Client: What is the target, and where does the nanobody sit on it?

Consultant: It is methylated-DNA--protein-cysteine methyltransferase, a DNA repair protein, from Gammaproteobacteria. The modelled site spans helices near its N-terminus, neighbouring loops and its C-terminal tail.

Client: Here is the target sequence: MTQEEKVQAILLVVASIPSGKVCTYGKIAEMASLKGHARLVGTVMKKLPSGSRIPWFRVINSQGKISFPENSEKYQQQKSLLEQEGIVFKGTKIDLKVAMWQV

And the starting nanobody: EVQLVESGGGLVQAGGSLRLFCAASGFTFSKAAMAWLRQAPGKRREWVATITAEGKPLYADSVKDRFTISRDNAKNTVSLQMNSLKPEDTAIYFCARKYVELSEGGLELKSYWGQGTQVTVSS

Predicted complex (target, then binder):
């Protein structure tokens, strides 16, 4: 796969996450046929142009947490977007048994 | 030019099965993600299933255990096996090519879809 093909595969999987559900970096990589490339998923999300309609905020780490620092604007933005979709946080953690996209 | 031609639609009783086919041309099929969408009368077009270029299937929750998407790169076809059909599955079903494109407002997931095939599930 070329780099462009890898990016397209990742974006397609992320765009498919339903509202009110989340998915982890590693699971997205696996669904994109890029098992072991969770860092690439993070890089693609970080590099999204401003205004993109890809639901980057539905992507979280394997501990059920937002990866941005808690005191950052990006953390608060992501948390607010997830809460608007009905995602419940207990402290900093999402219950993946409830919120994880069942693929 | 990109062409997607759906077939295999028809009238079927609830609980029955139907298989849809999509013949694709005008692009490198083996490198494209393909999807099925559907539109019931008076409703928005909704996503049903996607199959990646690598053959990984993704499904909407409403169809997950009943529908199977597959592809045949040798024949440039996508198919949708629909089992345990319900009246709410009644719709025009569209084959679509999915791709991500940079637009003025950033990256967007885009679809090109065909003319569709009617599926009617009677109770």
């Amino acid at each position: 796969m070329t780099q462009e093909e890898k990016v397209q595969a990742i974006l397609l999987v992320v765009a498919s996450i339903p509202s009110g559900k989340v998915c982890t970096y590693g699971k997205i990589a696996e669904m994109a046929s890029l098992k072991g490339h969770a860092r690439l998923v993070g890089t693609v999300m970080k590099k999204l142009p401003s205004g993109s309609r890809i639901p980057w905020f539905r992507v979280i780490n394997s501990q059920g947490k937002i990866s941005f620092p808690e005191n950052s604007e990006k953390y608060q933005q992501q948390k607010s977007l997830l809460e608007q979709e009905g995602i419940v946080f207990k402290g900093t953690k999402i219950d993946l048994k409830v919120a994880m996209w069942q693929v | 030019e990109v062409q997607l031609v759906e077939s295999g639609g028809g009238l079927v009783q609830a609980g029955g099965s139907l298989r849809l086919f999509c013949a694709a041309s005008g692009f490198t099929f083996s490198k494209a993600a393909m999807a099925w969408l559907r539109q019931a009368p008076g409703k928005r077009r909704e996503w049903v299933a996607t199959i990646t270029a690598e053959g990984k299937p993704l499904y909407a929750d409403s169809v997950k255990d009943r529908f199977t998407i597959s592809r045949d790169n040798a024949k440039n076809t996508v198919s949708l096996q629909m089992n345990s059909l319900k009246p709410e599955d009644t719709a025009i079903y569209f084959c679509a090519r999915k791709y991500v494109e940079l637009s003025e407002g950033g990256l967007e997931l885009k679809s090109y879809w065909g003319q569709g095939t009617q599926v009617t599930v009677s109770s």

Consultant: We'll number each chain sequentially, without an antibody numbering scheme. Every structure and outcome here comes from computation rather than measurement.

Client: The binder's T50, in CDR2, only grazes target L12. Would the T50H mutant hurt the binder's grip?

Consultant: Yes, it is predicted to weaken binding, so the starting design remains our baseline, the best so far. Histidine has no reliable modelled position; its ring may be too bulky here.

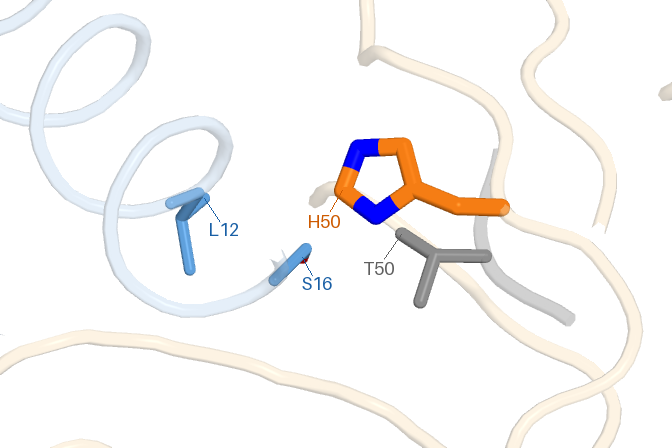
T50H near target L12 and S16, with the old side chain gray, the new one orange and target residues blue. Here and below, any dashes link polar atoms that lie close in one sampled model; the description keeps to bonds found in a majority of the models.

Client: In CDR3, V100 rests against target L11, and its backbone hydrogen-bonds to target Q8. True or false: V100I binds less tightly than the baseline.

Consultant: False; it is predicted to bind more tightly, and we keep it. Isoleucine still meets L11, though the hydrogen bond drops out of this model. Its extra methyl group probably fills the hydrophobic space better.

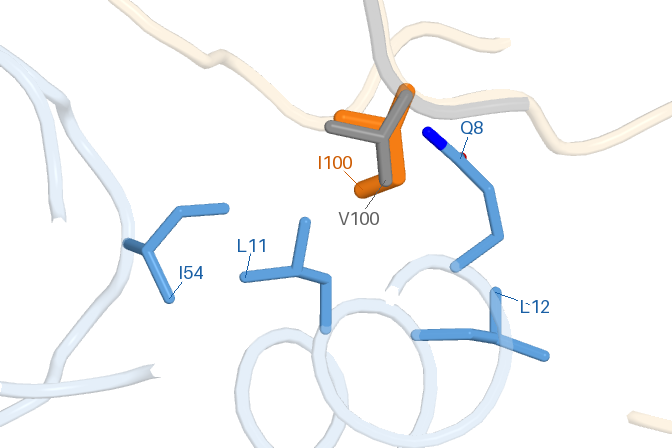
V100I with target Q8, L11, L12 and I54.

Client: K31, in CDR1, forms a salt bridge with target E5. Is K31R worse at binding than the baseline?

Consultant: Yes, far worse in the prediction, so lysine stays. Arginine cannot be placed with confidence. Since both are positive, the size or shape of the charged tip may matter.

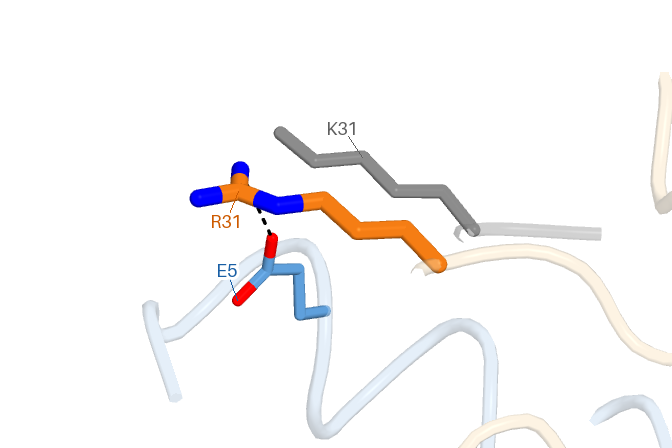
K31R beside target E5.

Client: E54, in CDR2, lies against target S33. True or false: compared with the baseline, E54K changes binding very little.

Consultant: False; predicted binding improves, and E54K joins the baseline. Lysine touches target M1 as well as S33. Glutamate also reaches M1 in the starting model, so contacts explain little; perhaps the surroundings favor a positive charge.

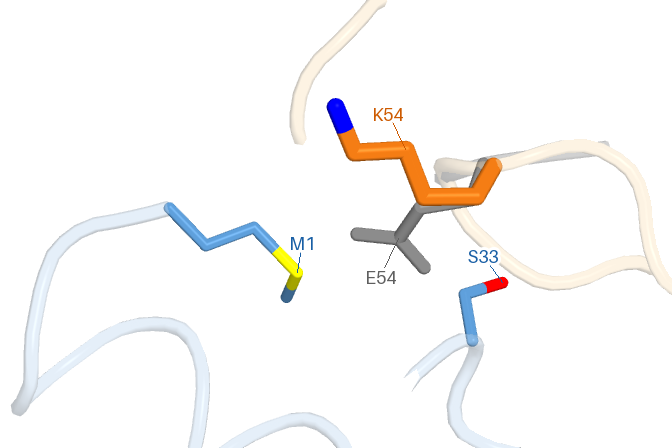
E54K with target M1 and S33.

Client: The binder's I100 now sits against target Q8 and L11. Would I100M loosen the grip?

Consultant: Yes, binding is expected to weaken greatly, and we retain isoleucine. Methionine's placement is uncertain. A long, flexible chain may be a poor substitute for a compact, branched one.

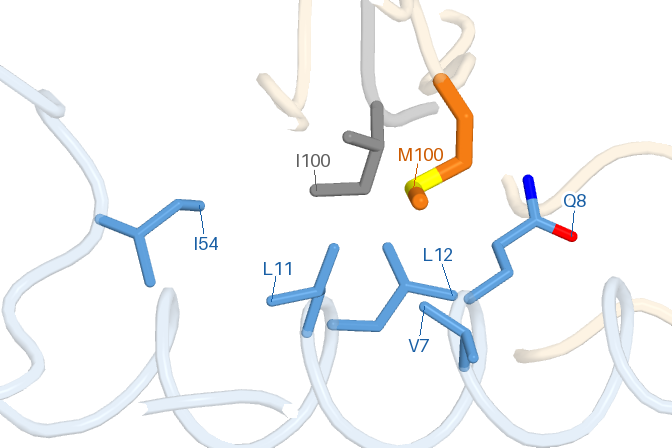
I100M among target V7, Q8, L11, L12 and I54.

Client: K56, in CDR2, lightly brushes target E30, M31 and S33. True or false: the K56L mutant binds less tightly than the baseline.

Consultant: True, much less tightly by prediction, so it is dropped. There is no dependable picture of the leucine, but losing a positive charge near acidic E30 could be costly.

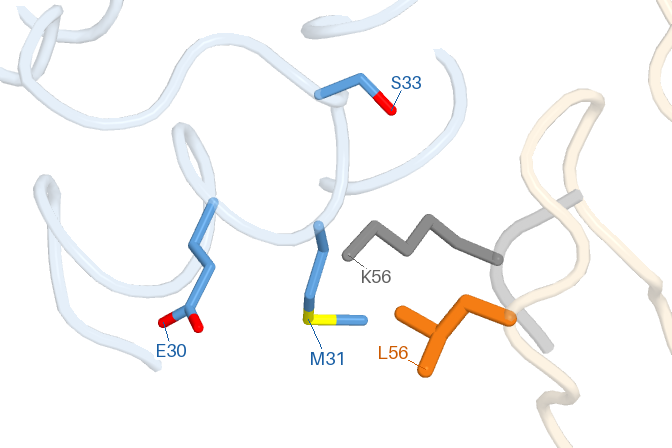
K56L near target E30, M31 and S33.

Client: G106, in CDR3, skims the target loop from P49 to S52. Is G106Q a worse binder than the baseline?

Consultant: Yes, it is computed to be far worse, and glycine stays. Glutamine only grazes target G51. The binder's I100 gains a backbone hydrogen bond to target Q8, but its G105 loses one to target S52. Glycine may permit a turn that glutamine distorts.

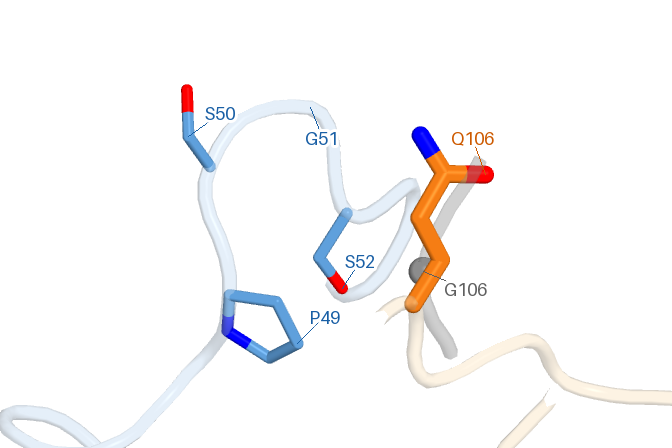
G106Q beside target P49, S50, G51 and S52.

Client: Back to the binder's I100, against target Q8 and L11. True or false: with K54 in place, the reversal I100V changes binding very little.

Consultant: False; modelled binding deteriorates, so isoleucine remains. Valine touches L11 and makes the backbone hydrogen bond to Q8, yet the larger side chain's packing seems to count for more.

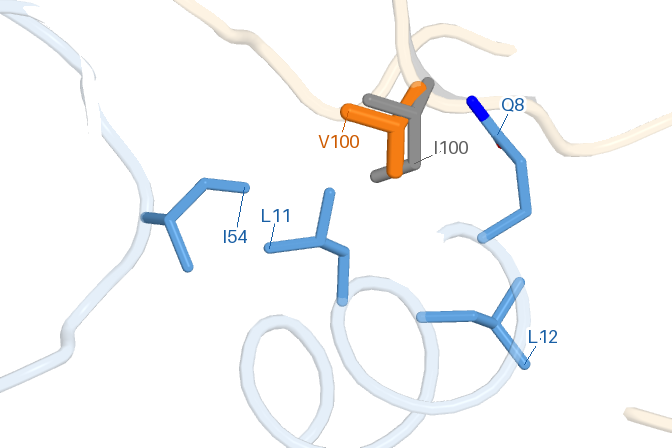
I100V with target Q8, L11, L12 and I54.

Client: L109, in CDR3, leans on target A15. Would L109I hurt the binder's hold?

Consultant: Yes, weaker binding is predicted, and we keep leucine. Isoleucine retains A15 and adds target I54, while the binder's T50 settles against target L12. Those added contacts don't explain the loss.

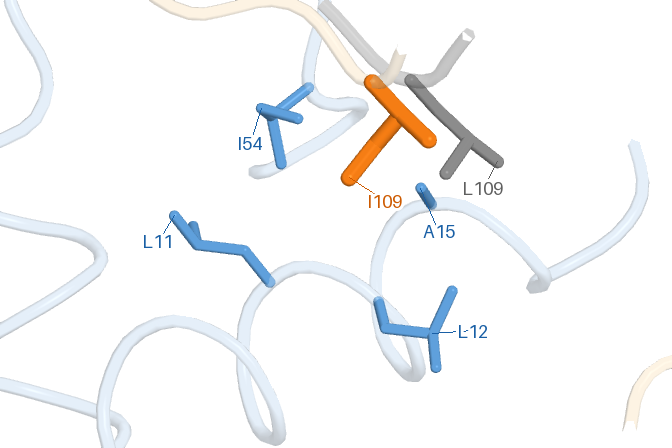
L109I among target L11, L12, A15 and I54.

Client: L107, in CDR3, contacts target P49, and its backbone hydrogen-bonds to target S52 and R53. True or false: L107M binds less tightly than the baseline.

Consultant: True, and the predicted loss is large, so the baseline stands. Methionine keeps P49 and S52 and reaches target L11, but loses the R53 bond. The binder's I100 gains contact with target L12 and a hydrogen bond to target Q8, while its A33 leaves L12. The loop may be shifting out of its backbone pairing.

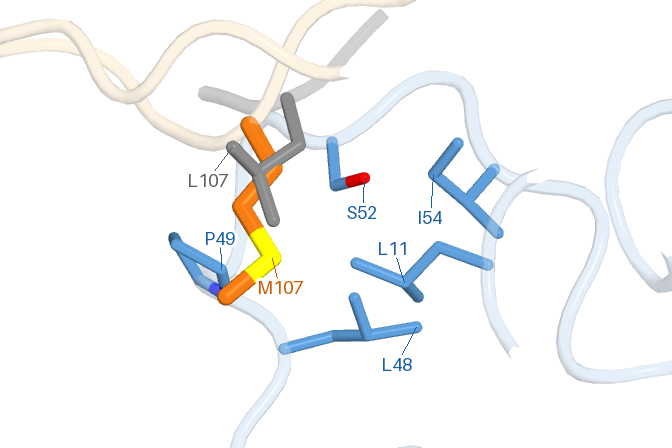
L107M with target L11, L48, P49, S52 and I54.

Client: Take the binder's K56 again, just within reach of target E30, M31 and S33. Is K56Q worse at binding than the baseline?

Consultant: Yes, it is predicted to be far worse, and lysine stays. Glutamine does pack against M31. With both a polar and a hydrophobic replacement faring badly, the missing charge is a plausible common cause.

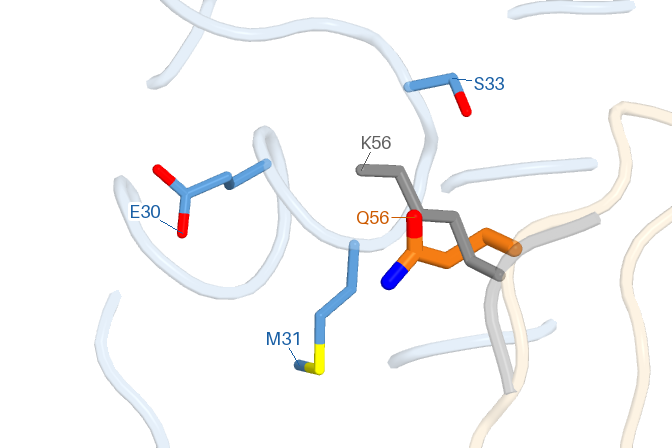
K56Q near target E30, M31 and S33.

Client: E108, in CDR3, lies along target R53 and forms a salt bridge with it. True or false: E108K makes very little difference to binding.

Consultant: False; computed binding deteriorates, so we retain glutamate. Lysine still touches R53, but the bridge is gone, and the like charges probably repel. Elsewhere, binder I100 hydrogen-bonds to target Q8 and picks up target L12, which binder A33 loses.

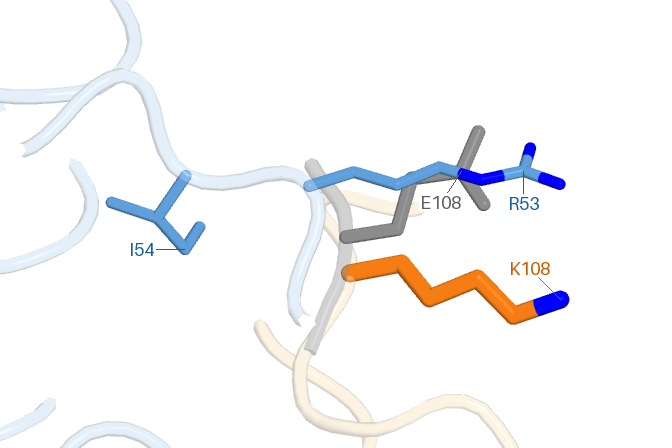
E108K beside target R53 and I54.

Client: K98, in CDR3, makes glancing contact with target L12. Would K98Q hurt the grip?

Consultant: No, it is predicted to improve it, and K98Q enters the baseline. Glutamine also only grazes L12, but binder L58 now meets target M31, binder K64 meets target Q102, and binder I100 hydrogen-bonds to target Q8. Removing a charge beside a hydrophobic patch may let the nanobody seat better.

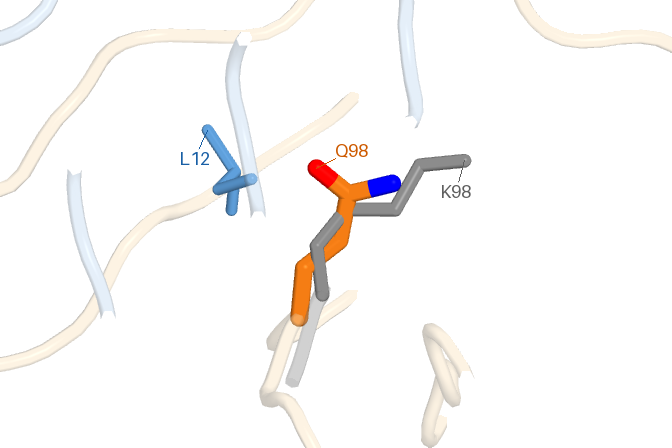
K98Q near target L12.

Client: The binder's L107 still touches target P49, with backbone hydrogen bonds to target S52 and R53. True or false: L107H binds less tightly than the baseline.

Consultant: False; tighter binding is predicted, and we carry it forward. Histidine keeps all those interactions and adds target L11 and L48. Binder I100 gains target L12, although binder K64 leaves target Q102 and binder G105 loses its bond to S52. Unlike methionine, the flat ring seems to fill this space while preserving the pairing with R53.

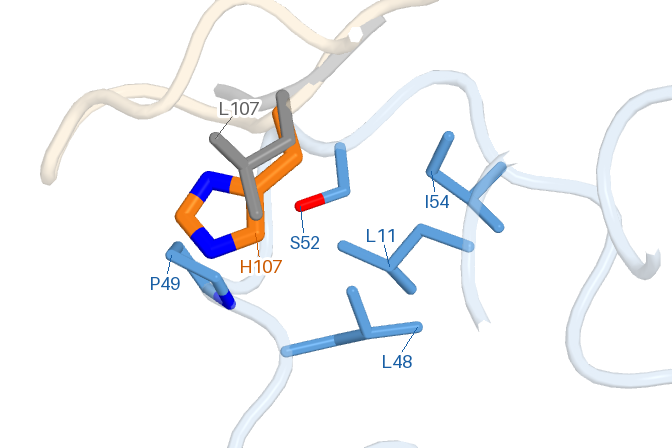
L107H with target L11, L48, P49, S52 and I54.

Client: The binder's I100 now nestles against target Q8, L11 and L12, with a backbone hydrogen bond to Q8. Is I100L worse than the baseline?

Consultant: Yes, predicted binding is far worse, so isoleucine stays. Leucine has no trustworthy placement. As the two are isomers, shape is the likely issue: isoleucine and valine branch at the beta carbon, whereas leucine and methionine do not.

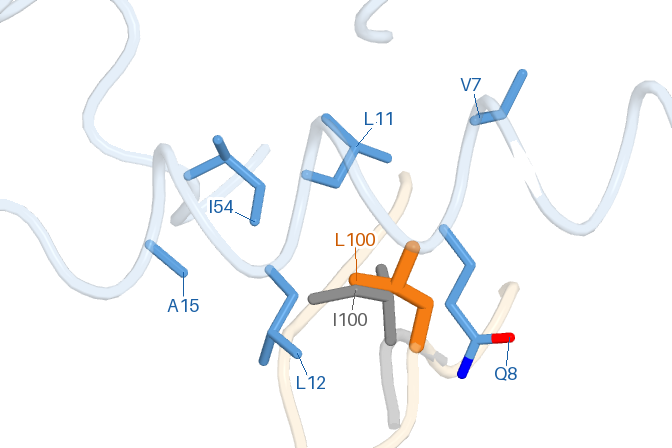
I100L among target V7, Q8, L11, L12, A15 and I54.

Client: G105, in CDR3, now only brushes target G51 and S52. True or false: compared with the baseline, G105H changes binding very little.

Consultant: True, according to the prediction, and the baseline keeps glycine. Histidine skims those residues and target P49, while binder K64 regains target Q102. The ring probably finds room but little to hold.

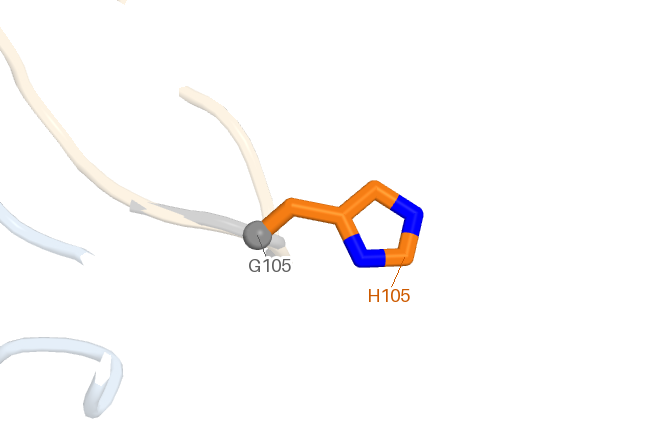
G105H, with no target residue close enough to be drawn.

Client: Y59, in CDR2, has marginal contact with target W101. Would Y59F hurt the grip?

Consultant: No, binding is expected to hold steady, and we stay with tyrosine. Phenylalanine is just as marginal against W101, and binder K64 again meets target Q102. The hydroxyl appears to contribute little.

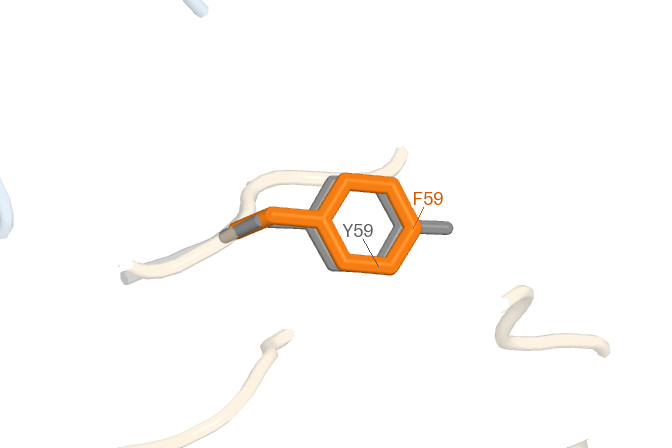
Y59F, with no target residue near enough to be shown.

Client: Which design comes out best overall?

Consultant: The E54K/K98Q/V100I/L107H mutant, which has a confidently modelled interface and is predicted to bind far better than the start. Its sequence is: EVQLVESGGGLVQAGGSLRLFCAASGFTFSKAAMAWLRQAPGKRREWVATITAKGKPLYADSVKDRFTISRDNAKNTVSLQMNSLKPEDTAIYFCARQYIELSEGGHELKSYWGQGTQVTVSS

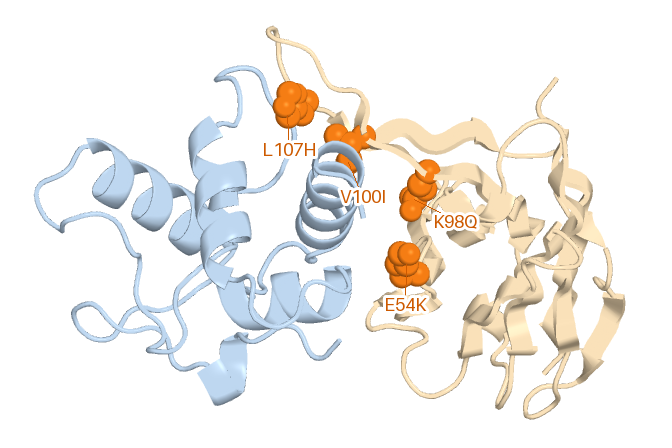
The whole final complex, target pale blue and binder pale orange, with the E54K/K98Q/V100I/L107H side chains as orange spheres.

Client: So what does this target want from a binder?

Consultant: The predictions favor a CDR3 closely fitted to the target's first helix. That means beta-branched isoleucine at binder position 100 against target Q8, L11 and L12, neutral glutamine at 98 by target L12, and leucine at 109 on target A15. Histidine at 107 spans target L11, L48 and P49 while its backbone bonds to target S52 and R53. Glycine at 106 probably shapes that turn, and glutamate at 108 pairs with R53.

Outside CDR3, they favor lysines at binder positions 31, 54 and 56. In the final model, binder K54 meets target M1 and S33, and binder K56 meets target M31. Further contacts come from positions left unvaried: binder A33 on target L12, binder W47 on target S16, binder L58 on target V13, M31 and W101, and binder K64 bonding to the target's tail.

On the binder, the predictions argue against histidine at 50, arginine at 31, leucine or glutamine at 56, glutamine at 106 and lysine at 108. Even conservative hydrophobic swaps at 100, 107 and 109 are costly, whereas 59 and 105 tolerate the changes tried without benefiting from them.